Q: The target is an archaeal cytidine deaminase: MVDPLVEQARSALTDAYAPYSSYRVGAALRTADDTVVVGCNIENANYSNSIHAEEVAIAEAVKTGHTEFAKLAVTSAARDGVTPCGMCRQTLAEFCDESFPIVCDRGDNVDDYTLGELLPKAISQDTLDAASEAGDAE

The starting design is a 67-residue minibinder: SKKMKEKIIEILYEIIERQDKEIMYLEYLISQAEDKESEEVKAMIKLIYALERQQSPYFRIIKKLRQ

Predicted complex (target, then binder):
Amino acid sequence: MVDPLVEQARSALTDAYAPYSSYRVGAALRTADDTVVVGCNIENANYSNSIHAEEVAIAEAVKTGHTEFAKLAVTSAARDGVTPCGMCRQTLAEFCDESFPIVCDRGDNVDDYTLGELLPKAISQDTLDAASEAGDAE
Amino acid sequence: SKKMKEKIIEILYEIIERQDKEIMYLEYLISQAEDKESEEVKAMIKLIYALERQQSPYFRIIKKLRQ
């Protein structure tokens, strides 16, 4: 059975406006009180003004009074396990800690991550540095 | 070995960070373009998506190596 949040992300991507890249993305955000909001990407001719699916879902959640989030699902029409982009990871970090769960849709499978695993500063490097400081001298 | 896995993880995160920097620069160039419908702008948009698409396999490799 596909994760229900992923199914909601999939339904949202059909509304995507992606004439420049043809890459449609959907997102579903579950809030701490179990409300689900969705988003799809909205591209702009001035591409830096494009709005990502995750940003749409976050904006809707915040606009309706929800700032505590429980889980995010992301999908693309390609079912390629799309992960949030760097900007979206930064936006999520404003509201979420490193343990925040993110599922990325691969069709028959999902890739499960925490927000911390998707940050370039390498949660693993901090963990390994703390646990293996004596070993780093090797 | 553990040290080899950590080197590979470090390389992958460095690649991801460089890609994020290049994406930011491409977005800057697009914002400065006079003709947002030009072939050059379209190519830059396609490149941004190509760079972003490469990141999910990198994250999968990182997660696998940490197991």

Where do they meet?

A: Two binder helices and their connecting loop lie across a site running from the target's Tyr23 and Tyr47, past Thr83 and Arg89, to Asp111, Tyr113 and Pro120. All structures and binding outcomes here are computed, and none has been measured.

Q: The binder's loop residue Lys36 rests against the target's Ala45 and Asn46. True or false: Lys36→His would cost the binder some binding.

A: False; it gains a great deal of predicted binding and becomes the parent sequence. His36 touches the same residues, while the binder's Ile30 loses contact with Asn46. A compact ring may suit this uncharged patch better than a flexible cation, though the contacts don't explain so large a gain.

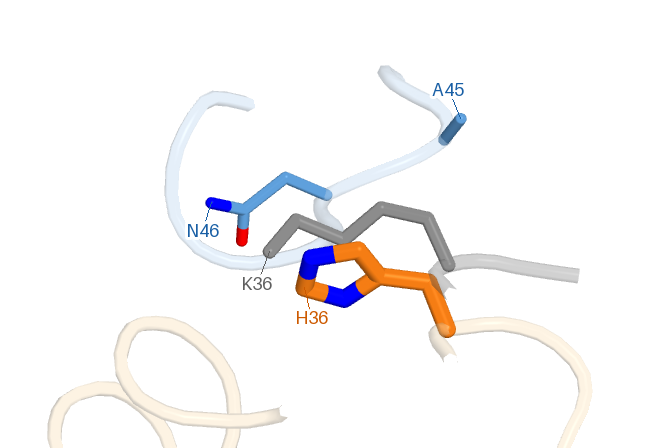
Lys36→His beside the target's Ala45 and Asn46, with the old side chain gray, the new one orange and target residues blue. These views use one predicted model apiece and draw its polar contacts as dashes; the description keeps to bonds found in a majority of the models.

Q: On the second helix, Phe59 nestles among the target's Thr83, Arg89, Tyr113 and Leu118; Glu10 has no stable partner. Should Glu10→Gln + Phe59→Leu be avoided?

A: Yes, predicted binding drops sharply. Gln10 grazes the target's Leu128, Leu59 misses Arg89, and the binder's Ser56 and Arg60 lose hydrogen bonds to the target's backbone. Leucine may underfill the pocket, but neither substitution is tested alone.

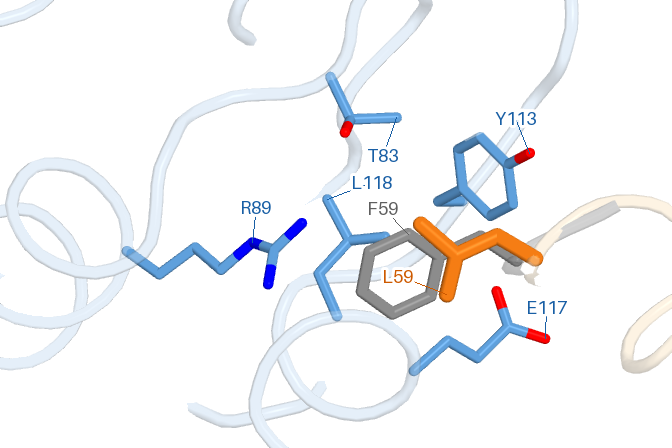
Phe59→Leu among the target's Thr83, Arg89, Tyr113 and Leu118.

Q: The binder's Asp20 forms a salt bridge with the target's Arg89. Arg60 forms one with Asp111, lies against Arg106, and bonds through its backbone to Tyr113. Is it true that Asp20→Met + Arg60→Tyr would leave binding unaffected?

A: No, modelled binding falls steeply. Met20 touches the target's Gly86 and Tyr60 leans on Asp111, but both salt bridges vanish, which probably outweighs the new packing.

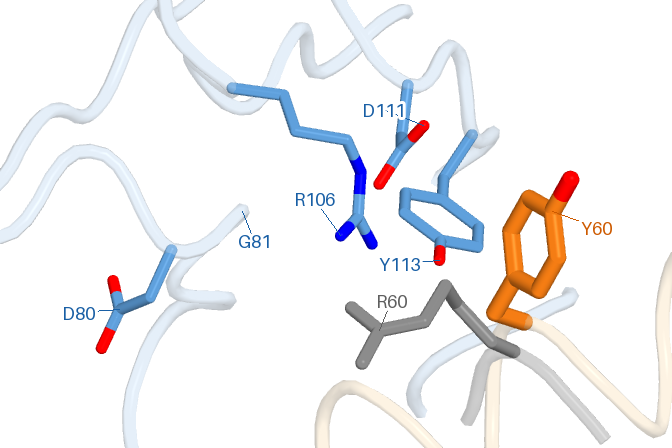
Arg60→Tyr near the target's Arg106, Asp111 and Tyr113.

Q: If we make only Asp20→Asn, at that bridge to Arg89, do we lose affinity?

A: Yes, predicted affinity falls. Asn20 merely brushes the target's Gly86 and Arg89. Asparagine is about aspartate's size, so the negative charge seems to be what matters.

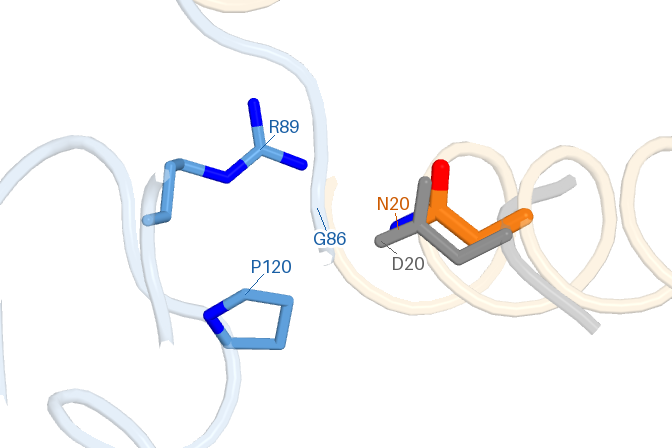
Asp20→Asn beside the target's Gly86 and Arg89.

Q: The binder's Glu27 lies against the target's Ser48, and Arg60 pairs with Asp111. True or false: Glu27→Arg + Arg60→His would cost some binding.

A: True, binding is predicted to weaken. Arg27 adds a hydrogen bond to Ser48's backbone, while His60 offers Asp111 a hydrogen bond in place of the salt bridge. That weaker pairing could be responsible, though Arg27 may contribute.

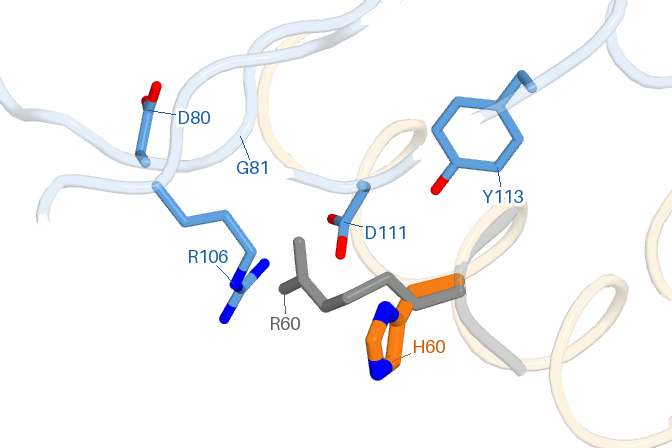
Arg60→His near the target's Arg106, Asp111 and Tyr113.

Q: On the first helix, Tyr13 hydrogen-bonds to the backbone of the target's Glu117 and covers Leu119 and Pro120. Should Tyr13→Arg be avoided?

A: Yes, computed binding drops. Arg13 only skims this stretch, and the hydrogen bond is gone. A flat aromatic ring probably sits against proline better than a mobile, charged chain.

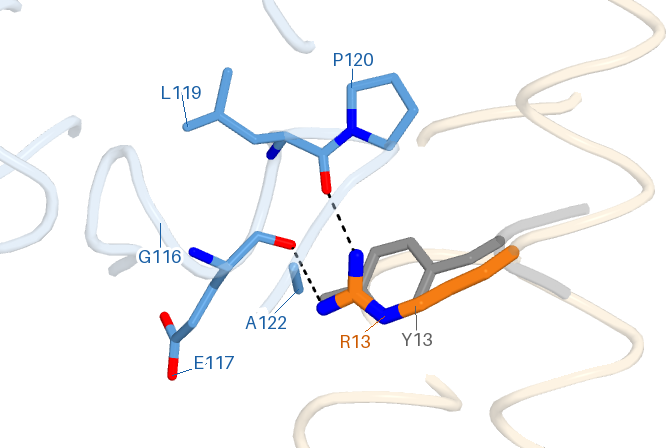
Tyr13→Arg beside the target's Glu117, Leu119 and Pro120.

Q: The binder's Gln55 hydrogen-bonds to the target's Arg89, which also borders Phe59's pocket. Is it true that Gln55→Ile + Phe59→Val would leave binding unaffected?

A: No, predicted binding is far worse. The binder can't be placed reliably, so its new contacts are unknown. Isoleucine cannot make that hydrogen bond and valine is much smaller than phenylalanine; either could matter.

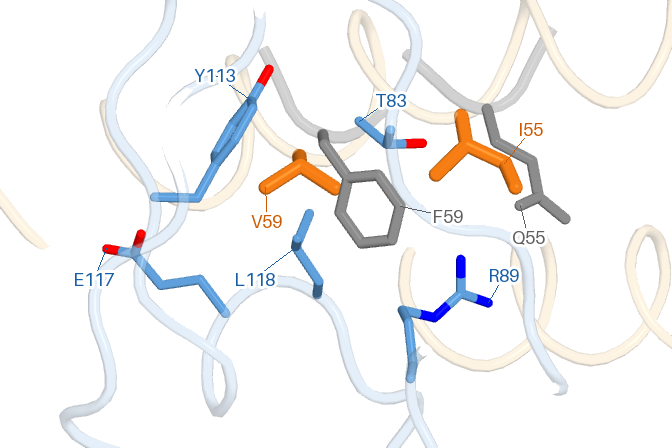
Gln55→Ile + Phe59→Val near the target's Thr83, Arg89, Tyr113 and Leu118.

Q: The binder's Ile48 sits against the target's Tyr47. If we make Ile48→Phe, do we lose affinity?

A: Yes, the modelled affinity falls. Phe48 meets the target's Asn49 instead, suggesting that the larger ring doesn't fit where isoleucine does.

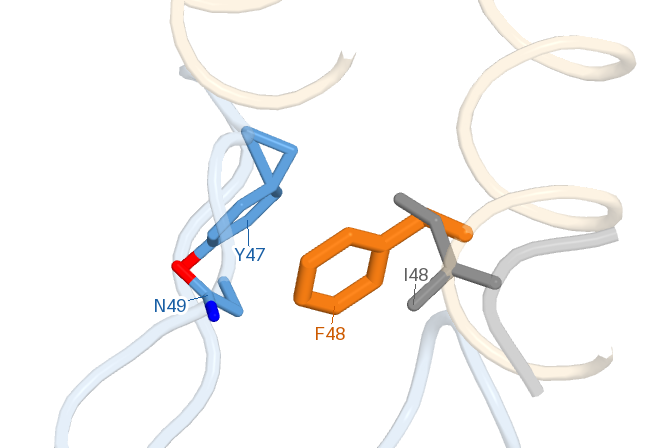
Ile48→Phe near the target's Tyr47 and Asn49.

Q: The binder's Arg18 has no lasting target contact, and Glu27 touches Ser48. True or false: Arg18→Lys + Glu27→Leu would cost some binding.

A: False; predicted binding improves, making this candidate the parent sequence. Lys18 remains free, and Leu27 lies against Ser48. Leucine may cover this uncharged surface without the cost of shielding a carboxylate from water, although the pair shares the credit.

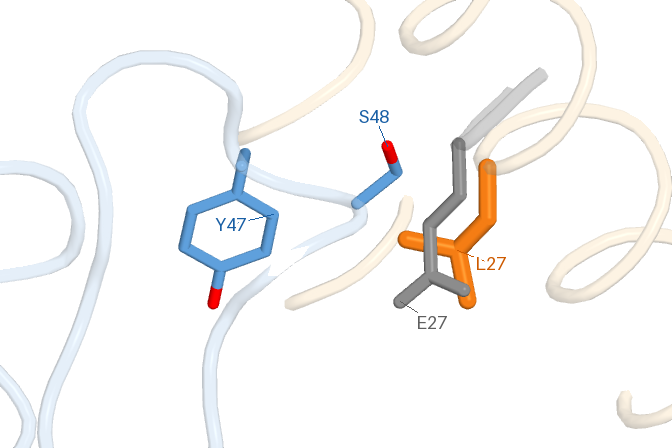
Glu27→Leu beside the target's Tyr47 and Ser48.

Q: The binder's Glu17 touches the target's Pro120, while Glu6 and Ala50 have no regular partners. Should Glu6→Lys + Glu17→Asp + Ala50→Lys be avoided?

A: No, it boosts predicted binding, and all three enter the parent sequence. Asp17 still touches Pro120 and neither lysine engages the target, so the contacts leave the gain unexplained.

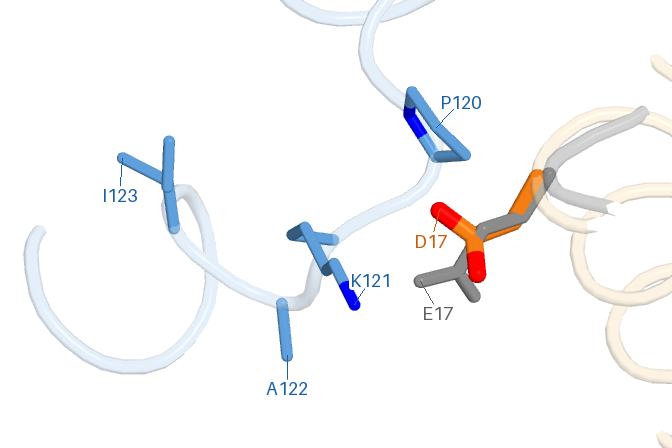
Glu17→Asp near the target's Pro120, Lys121, Ala122 and Ile123.

Q: Now Asp17 touches the target's Pro120, Ile45 meets Tyr47, and Arg60 pairs with Asp111 beside the like-charged Arg106. Is it true that Asp17→Glu + Ile45→Tyr + Arg60→Glu would leave binding unaffected?

A: No, computed binding drops heavily. Glu17 keeps Pro120, and Tyr45 adds hydrogen bonds to the backbone of Ala45 and Tyr47. Glu60 bridges to Arg106 but now faces Asp111's negative charge. Asp111 may be the more valuable partner, though the other substitutions cloud that inference.

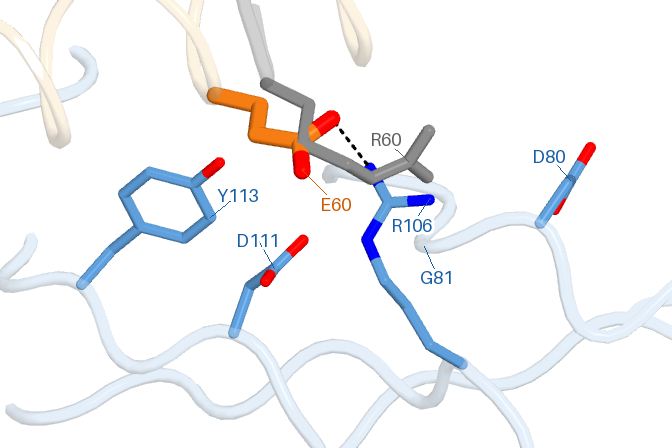
Arg60→Glu near the target's Arg106, Asp111 and Tyr113.

Q: The binder's Lys64 makes no consistent contact with the target. If we make Lys64→Glu, do we lose affinity?

A: No, predicted affinity is about the same, and the parent sequence stays. Glu64 also has no partner, presumably why reversing the charge matters little.

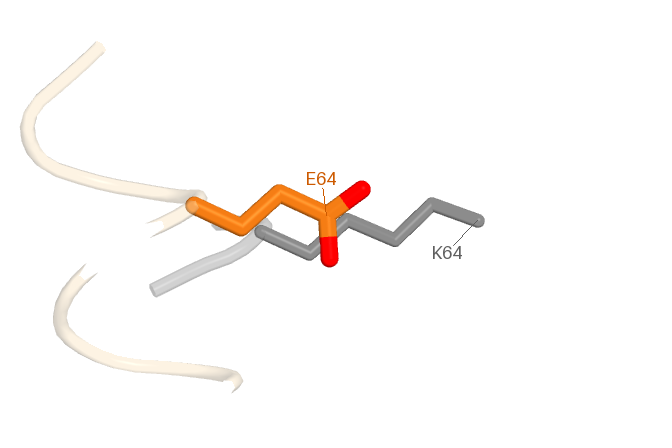
Lys64→Glu, with no target residue close enough to draw.

Q: Phe59 occupies its pocket by the target's Tyr113 and Leu118, and Arg60 pairs with Asp111. True or false: Phe59→Tyr + Arg60→Lys would cost some binding.

A: True, much of the predicted binding is lost. Tyr59 hydrogen-bonds to Leu118's backbone but loses Arg89; Lys60 keeps the salt bridge but loses the backbone bond to Tyr113. The binder's Arg53, Gln55 and Ser56 also give up hydrogen bonds, suggesting that even this conservative pair shifts the helix.

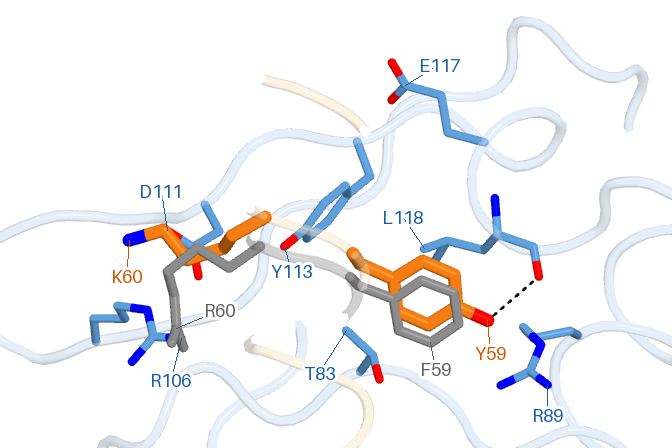
Phe59→Tyr + Arg60→Lys near the target's Arg89, Asp111, Tyr113 and Leu118.

Q: Glu37, in the binder's loop, has no settled target contact. Should Glu37→Asp be avoided?

A: Not necessarily; it's neutral in the predictions and isn't carried forward. Asp37 keeps the charge and likewise finds no partner.

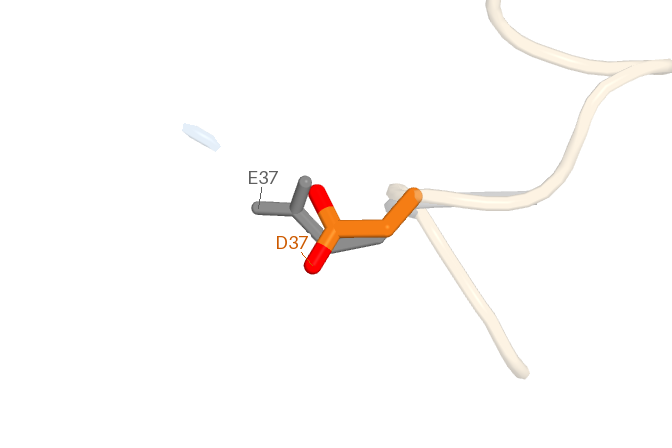
Glu37→Asp, with no target residue near enough to show.

Q: Is it true that combining those two positions outside the interface, Glu37→Asp + Lys64→Glu, would leave binding unaffected?

A: Yes, modelled binding is essentially unaffected. Neither new side chain engages the target, and the parent sequence stands.

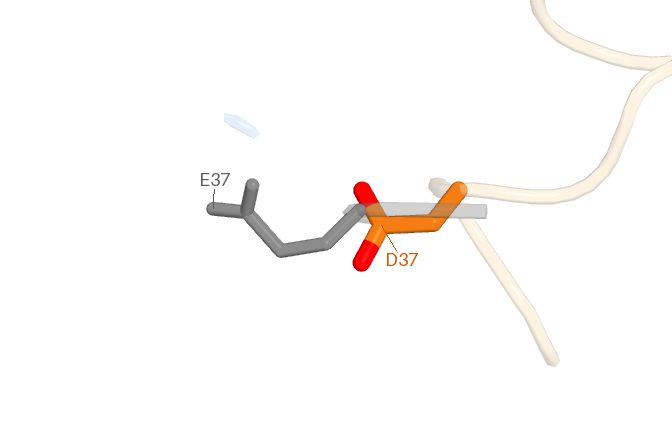
Glu37→Asp in the combined candidate, with no target residue within drawing range.

Q: The binder's Arg53 lies against the target's Tyr23, hydrogen-bonds to it and forms a salt bridge with Asp80. If we make Arg53→Glu, do we lose affinity?

A: Yes, predicted affinity falls. Glu53 holds neither partner, and the binder's Ser56 trades its bonds to Thr83 for one to Asp80's backbone. A carboxylate is probably repelled by Asp80 and lacks arginine's attraction to the aromatic ring.

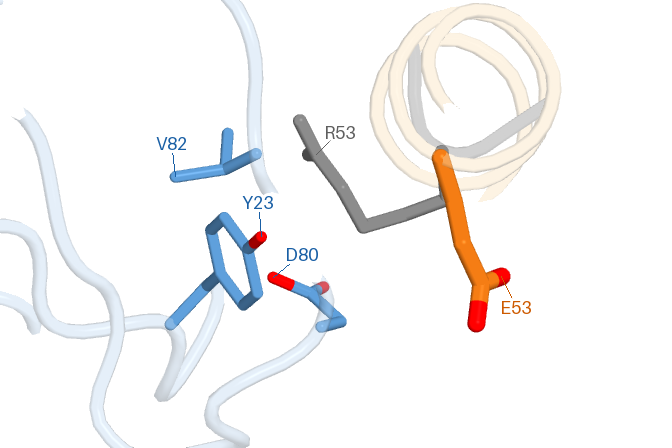
Arg53→Glu near the target's Tyr23, Asp80 and Val82.

Q: Which design comes out best overall?

A: The one carrying Glu6→Lys + Glu17→Asp + Arg18→Lys + Glu27→Leu + Lys36→His + Ala50→Lys. It is predicted to bind far better than the start, with a confidently modelled interface: SKKMKKKIIEILYEIIDKQDKEIMYLLYLISQAEDHESEEVKAMIKLIYKLERQQSPYFRIIKKLRQ

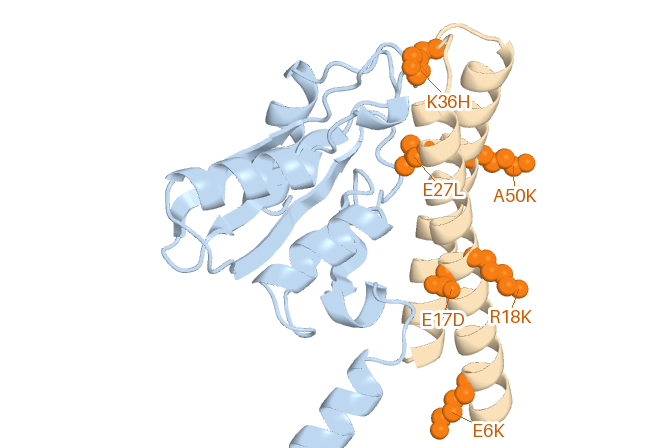
The final complex, with the target pale blue, the binder pale orange and side chains that differ from the start as orange spheres.

Q: What does this target want from a binder?

A: The predictions favor an aromatic ring at binder position 13 against the target's Pro120, an acid at 20 facing Arg89, and arginine at 53 between Tyr23 and Asp80. They also favor keeping Phe59 in its pocket, Arg60 beside Asp111 and Gln55 bonded to Arg89, though these are only changed alongside other residues.

Along the target's stretch from Ala45 to Ser48, they favor histidine at binder position 36, isoleucine over phenylalanine at 48 and, more tentatively, leucine at 27. Binder positions 37 and 64 tolerate the acidic substitutions tried. The predictions argue against removing or reversing paired charges, or reshaping positions 59 and 60, even when that adds a hydrogen bond.